A lone tryptophan, carried on a strand beside a largely nonpolar helical surface, marked the binding site on a bacterial PhnB-like domain-containing protein. A series of variants of a 92-residue minibinder was compared at this site.

Target sequence: MRAIIPSLWFDGDLEDAVEFYTSVFPDAKVGDVYRQPDGTPVSASFEIAGQRFDAINGGPEFTFTEAVSFIVECESQDEVDHYWSVLTADGGAESQCGWLKDKFGLSWQVVPVEFLAMLQDPDAAKVQRVVDVMMTQTKLDLGPLRAAYAG

Starting binder: GESLAAVFRRIRERHIKSEEDRKDFIMFMRVVHLLARQNPDADVLPLTVKAGNRAFSIELIQVADRIYSFKISLEKNGKRRVLDEGELRLPR

Co-folded model of the target and the binder:
């Protein structure tokens, strides 16, 4: 086995999608773009954080669902705020508990690693308080989460 | 014991009738899986997830290595009922 590569299906907006994802992520790179003779893009590859993605201009046959999501693990609230803003921009949608859909309907979770560490605590009461606060949030906010964790 | 996925599938098929109930149950499932992933060695997962006017809860009591006696309940409009109970396995 050489690699596992996420392959994304887009409804006619492939070039906009590649531009979007490579503008959102600082280390992103556009790979090959294959076109029909009239210049219409058929497929492309790009790389985010060392992970290769393939994308196709597949048409309206399929749409993204929440059954697949990508997780952006953030080191700070500033990173959470940043990725939340850029991923939901221009017609995306916020959802609960760090979930969002981008403007192409692809699902993401933007999560601070400190929050994940709180959930690892063996004290069930601390975890319950953190979960209760998380359920009131769309974008995850470490301020209230830290307060709930501390009690 | 059966898997958590089999238990959730059974509850969904038997008890989750409306689209509102389905959305709330999905959030409960997501939180349970998130906690299980963060604590692969956890012995207890007592958790209540409140979504809208519904509160789903799961209680686990370890009865053997990776085997748990479970009870999953729903509270809605002040009424609580058990949706399922039995034994399940939480693999690493």

In the starting complex, the binder's second helix laid R30 against that tryptophan, target W99, and presented M27, V31, L34, L35 and Q38 to the adjoining surface. Binder N39, in the following loop, and L47, T48 and V49, in the first strand, completed the interface. All structures and effects described here came from computation, and none was measured in the laboratory. Each mutant was built on the current lead, the best design up to that point, and compared with it.

The change Q62→R was predicted to boost binding. Neither side chain at this position in the binder's second strand kept contact with the target. Elsewhere, binder L35 eased away from target L119 and V127, and binder N39 stopped packing against target Q120, so the contacts did not explain the gain. This mutant became the current lead.

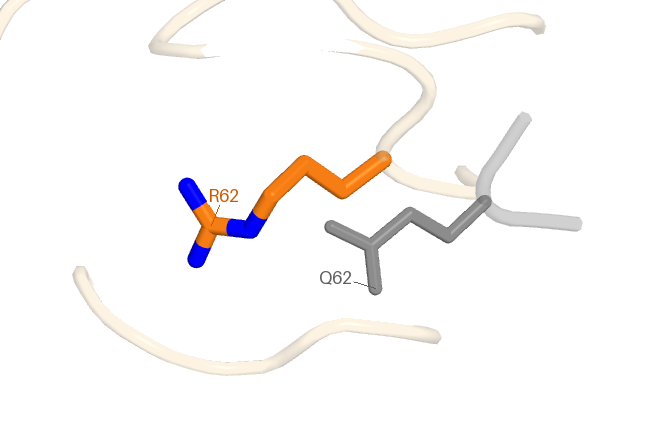
Q62→R is shown with the old side chain in gray and the new in orange; target residues, blue in the close-ups, are too distant to appear here. The close-ups each come from a single predicted structure, whose polar contacts are dashed; the text follows the consensus of the predictions, so the two can differ.

With V31→Y + Q38→N, the modelled interaction got far weaker, and no reliable bound arrangement emerged. Binder V31 had nestled against target V131 and M134, while binder Q38 had rested on target L116 and L119 and hydrogen-bonded to Q120. Tyrosine may have been too large for the valine's space, or asparagine too short for the glutamine's task. Neither change was kept.

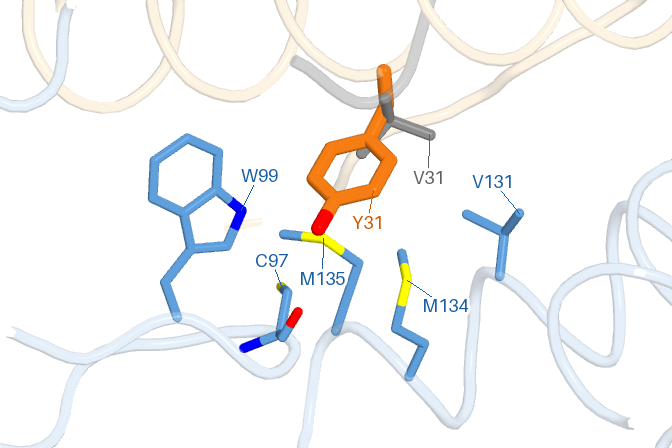
V31→Y is shown among target C97, W99, V131, M134 and M135.

E13→R left predicted binding about the same. The position lay in the binder's first helix and engaged the target with neither charge, which was consistent with the indifference. The current lead stood.

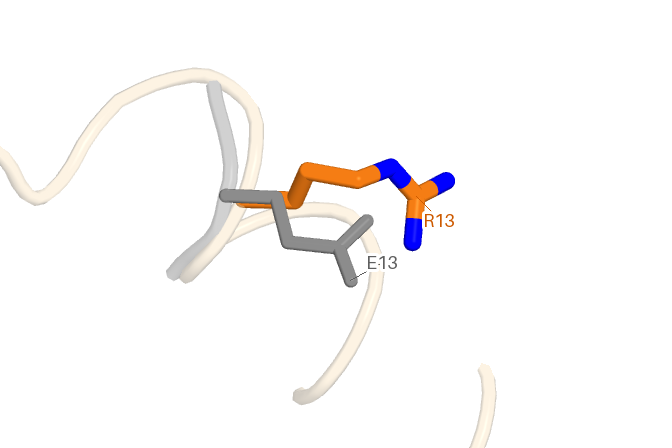
E13→R is shown, with no target residue near enough to draw.

The mutant M27→G + R30→F was about as likely to bind as the current lead, by the model, and was not adopted. Glycine gave up the methionine's contacts with target Q96, C97 and M135, while phenylalanine took the arginine's place against target W99. Binder L35 also settled back onto target L119 and V127. An aromatic ring, like a flat guanidinium group, can lie against an indole, and gains may have offset losses here.

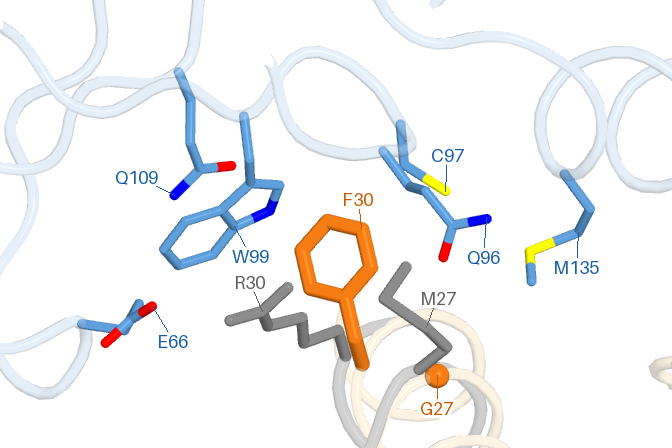
M27→G + R30→F is shown with target E66, Q96, C97, W99, Q109 and M135.

L35→I + Q38→R was expected to be a much weaker binder and was set aside. Isoleucine met target L119, V127 and V131, where leucine had only grazed the surface. Arginine remained against target L116 and Q120 but lost the glutamine's contact with L119 and its hydrogen bond to Q120. A charge beside the target's leucines may have been costly, as may a β-branched residue within the binder's helix.

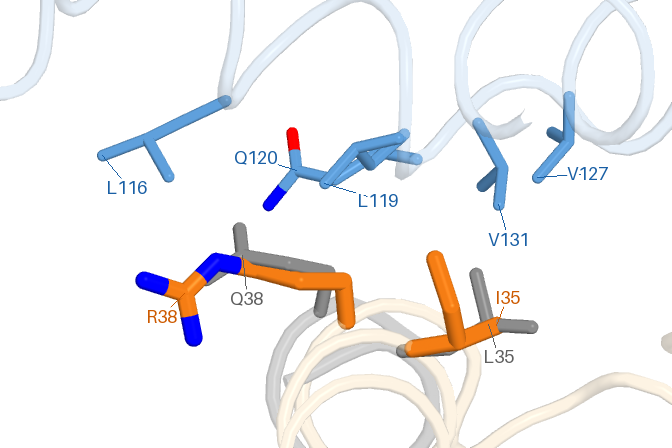
L35→I + Q38→R is shown facing target L116, L119, Q120, V127 and V131.

The modelled interaction got stronger with S3→T + L35→Y. Binder position 3, in a loop near the amino terminus, stayed clear of the target. Tyrosine at 35 packed against target V127, replacing the leucine's marginal contact with L119 and V127. The longer reach of the ring was a plausible cause, although it was not tested alone. Both changes joined R62 in the current lead.

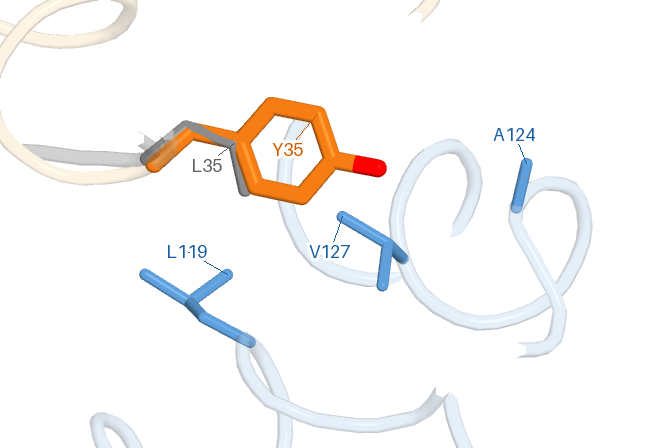
L35→Y is shown beside target L119, A124 and V127.

R30→K + L47→E made binding far less likely, by the model, which could no longer place the binder with confidence. Binder R30 had lain on target W99, and binder L47 on target V131. Lysine preserved the charge but lacked the arginine's flat face, and glutamate brought a carboxylate to a nonpolar contact. Either could have accounted for the loss, and both were dropped.

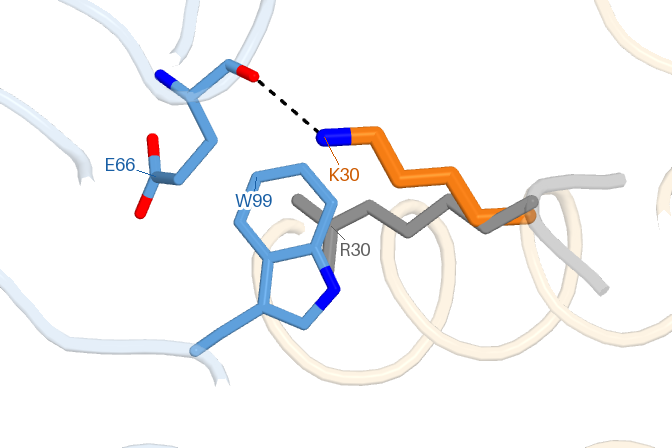
R30→K is shown near target E66 and W99.

Predicted binding was essentially unaltered by K50→R. In the current lead, K50 of the binder's first strand formed a salt bridge with target D132, and arginine did likewise. Either cation appeared to serve, and lysine was retained.

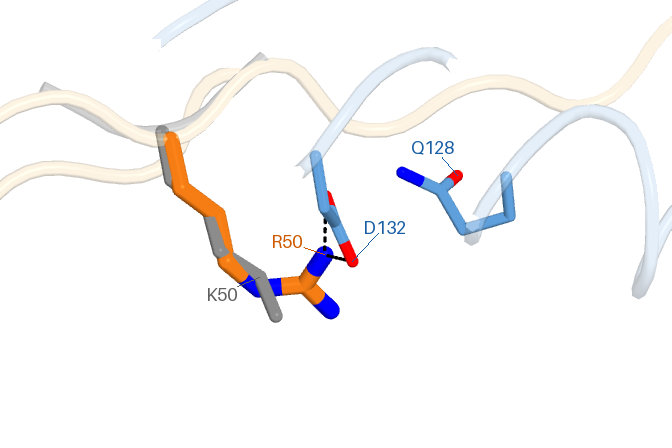
K50→R is shown with target Q128 and D132.

N39→E + K50→I was predicted to diminish binding and was not carried forward. Glutamate lost the asparagine's hydrogen bond to the backbone of target L119, and isoleucine exchanged the salt bridge with target D132 for a glancing touch on M135. Binder Q38 also lost its hydrogen bond to target Q120. A new contact between binder A42 and target P122 apparently could not make up for these polar interactions.

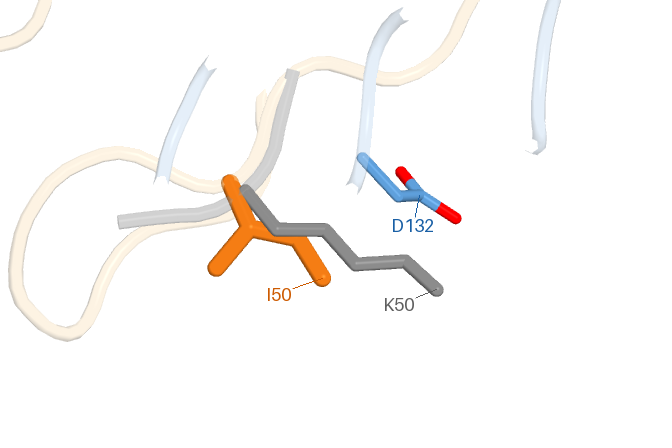
K50→I is shown opposite target D132.

K50→E was expected to be a weaker binder. The salt bridge to target D132 disappeared, the glutamate only brushed target M135, and binder M27 slipped off target Q96. Set beside the neutral result for arginine, this single change suggested that a positive charge mattered opposite the target's aspartate. Lysine stayed.

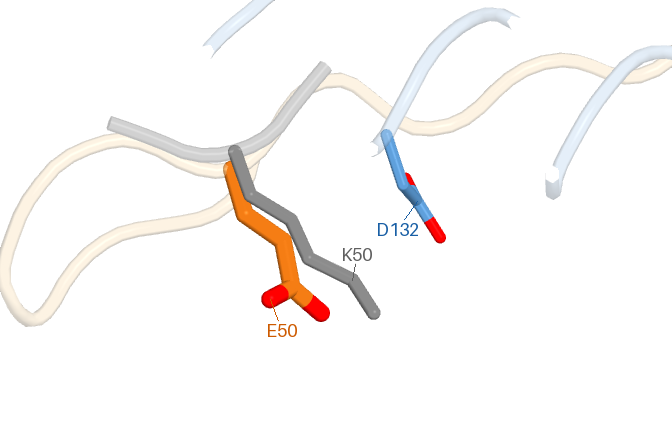
K50→E is shown together with target D132.

With R30→K + N39→Y, the modelled interaction got much weaker and yielded no well-defined complex. The changes altered both the side chain lying on target W99 and the amide bonded to the backbone of target L119. Lysine at binder position 30 had again accompanied a large loss, but a bulky tyrosine in the loop could equally have been responsible. The current lead was unchanged.

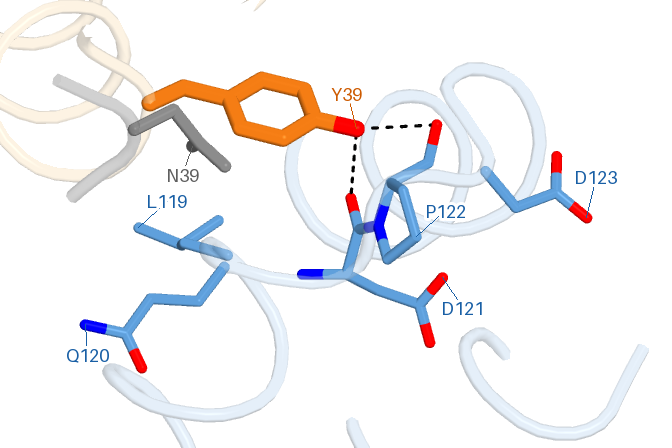
N39→Y is shown alongside target L119, Q120, D121, P122 and D123.

The mutant L47→I + V49→M was less likely to bind, by the model, and was discarded. Both strand positions held on to their partners: isoleucine touched target V131 and additionally Q128, and methionine still met target M135. In the binder's helix, however, V31 lost its packing against target V131 and M134. Reshaping the strand's side chains may have propped the helix away from the surface, even though their nonpolar character was conserved.

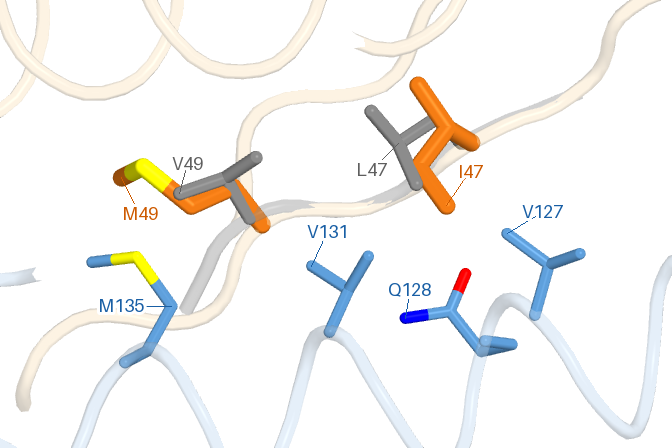
L47→I + V49→M is shown against target V127, Q128, V131 and M135.

E13→R + R66→G had no appreciable effect on the modelled interaction. Neither the binder's first-helix position nor its loop position made lasting contact with the target, before or after, and the changes were not kept.

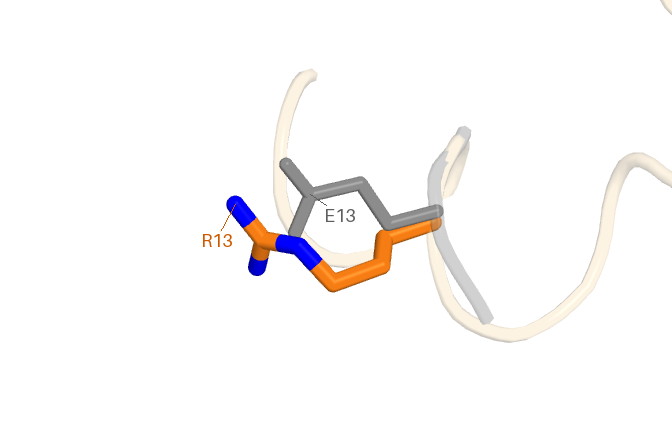
E13→R is shown without target residues, none being within range.

R30→L + N39→T was predicted to diminish binding greatly, leaving no dependable structure to inspect. Leucine offered target W99 no planar group, unlike arginine or phenylalanine, and threonine may have been too short to reach the backbone of target L119 as asparagine had. The two effects could not be separated, and the current lead remained.

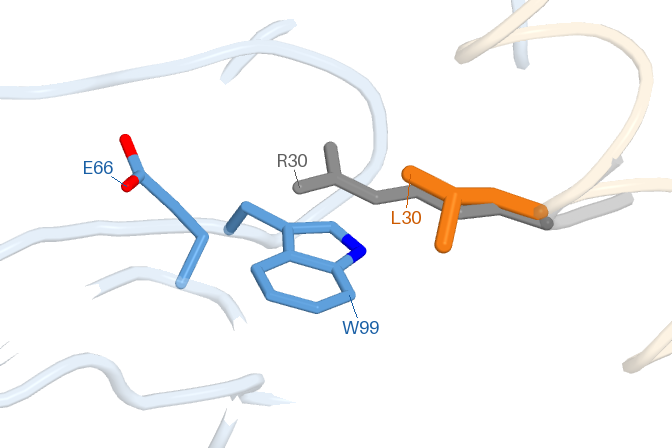
R30→L is shown next to target E66 and W99.

The modelled interaction got weaker with L34→M + N39→E, which was passed over. Methionine kept the leucine's contacts with target F115 and L119, whereas glutamate again forfeited the bond to the L119 backbone. Nearby, binder Q38 traded its hydrogen bond to target Q120 for one involving backbone, binder P40 met Q120, and binder A42 met target P122. The resemblance to the earlier N39→E mutant pointed to a disturbed loop, without clearing the methionine.

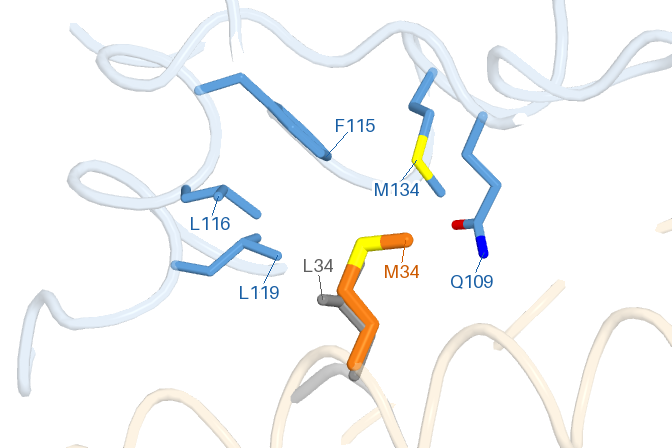
L34→M is shown amid target Q109, F115, L116, L119 and M134.

L34→Y + P46→L was expected to be a far weaker binder. Tyrosine formed a hydrogen bond to target Q109 but abandoned the leucine's packing against target F115 and L119. In the binder's first strand, replacing P46 removed a contact with target A124. The new hydrogen bond seemed poor compensation for the lost nonpolar contacts, and neither change was adopted.

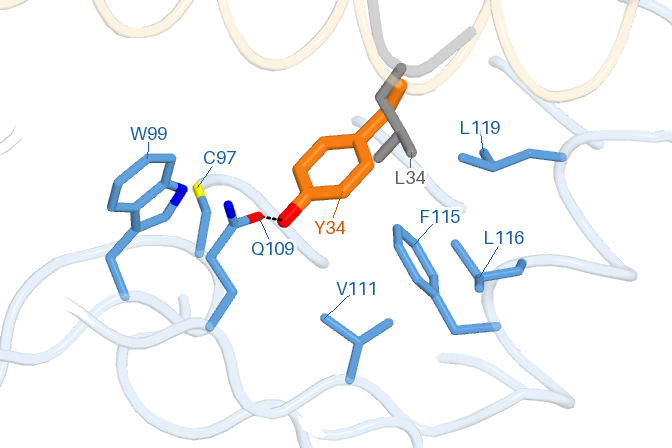
L34→Y is shown with target residues including W99, Q109, F115 and L119.

D24→L + Q38→L was predicted to boost binding. Leucine at binder position 38 packed against target L116, L119 and Q120, with a backbone hydrogen bond to Q120 in place of the glutamine's bond. Position 24, earlier in the same helix and previously out of contact, now skimmed target M135. Binder L34 shifted from target F115 to L116, and binder M27 left target Q96. A better nonpolar match to the target's leucines was a likely reason for the gain, though removing the aspartate may also have helped. Both changes entered the current lead.

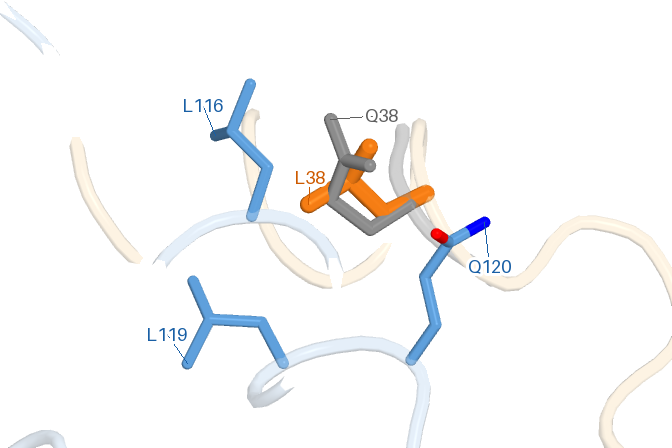
Q38→L is shown with target L116, L119 and Q120.

L38→F + K50→L made binding far less likely, by the model, and was not retained. Phenylalanine touched target L116 and Q120 but lost L119 and the backbone hydrogen bond, while binder L34 parted from target L116. Leucine at 50 gave up the salt bridge with target D132 and scarcely reached M135. The ring may have fitted poorly, adding to the cost of the missing charge.

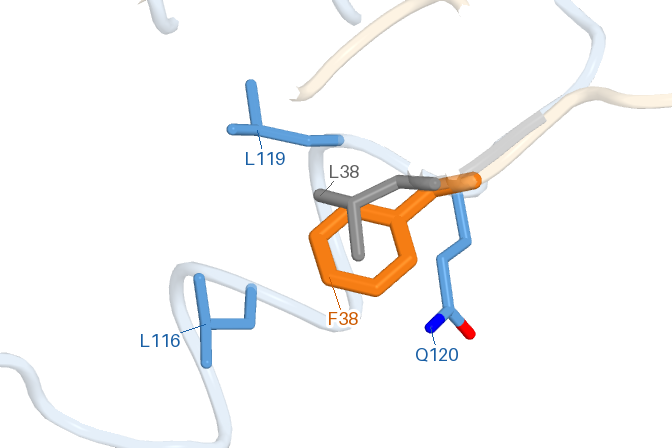
L38→F is shown beside target L116, L119 and Q120.

The best design overall carried S3→T + D24→L + L35→Y + Q38→L + Q62→R. Its interface was modelled with confidence, and it was expected to be a far stronger binder than the starting design.

Its sequence was: GETLAAVFRRIRERHIKSEEDRKLFIMFMRVVHLYARLNPDADVLPLTVKAGNRAFSIELIRVADRIYSFKISLEKNGKRRVLDEGELRLPR

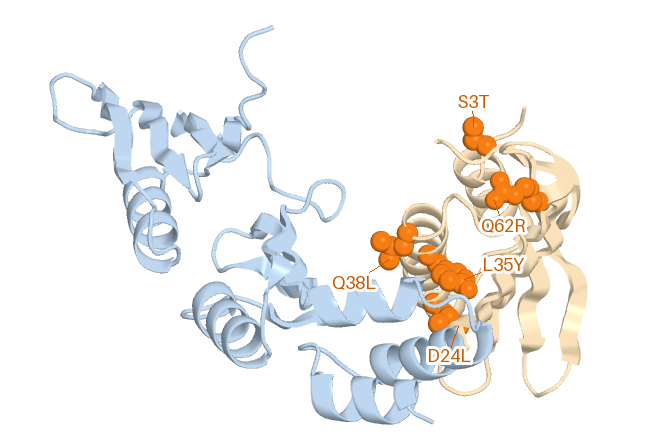
The whole final complex is shown with the target in pale blue, the binder in pale orange, and the side chains that differ from the start as orange spheres.

Taken together, the predictions favored a binder whose helix and strand covered the target's nonpolar surface with closely fitting side chains. Binder leucines 34 and 38 covered target L116 and L119, a compact valine at 31 met target V131 and M134, and tyrosine at 35 reached target V127. On the strand, binder P46, L47 and V49 lay against target A124, V131 and M135. Target W99 appeared to suit a flat group at binder position 30, either arginine or phenylalanine. Binder M27, against target C97 and M135, could be spared at least when position 30 was phenylalanine.

Around this core, the predictions favored specific polar partners: binder N39 for the backbone of target L119, a backbone hydrogen bond between binder T48 and target Q128, and lysine or arginine at binder position 50 for target D132. An acid at 50 was the clearest thing to avoid. The other warnings came from paired changes and were less certain: aromatic bulk at binder positions 31, 34 or 38, arginine or asparagine at 38, lysine or leucine at 30, any of the tested replacements for N39, and a charged or reshaped strand surface at 46, 47 and 49.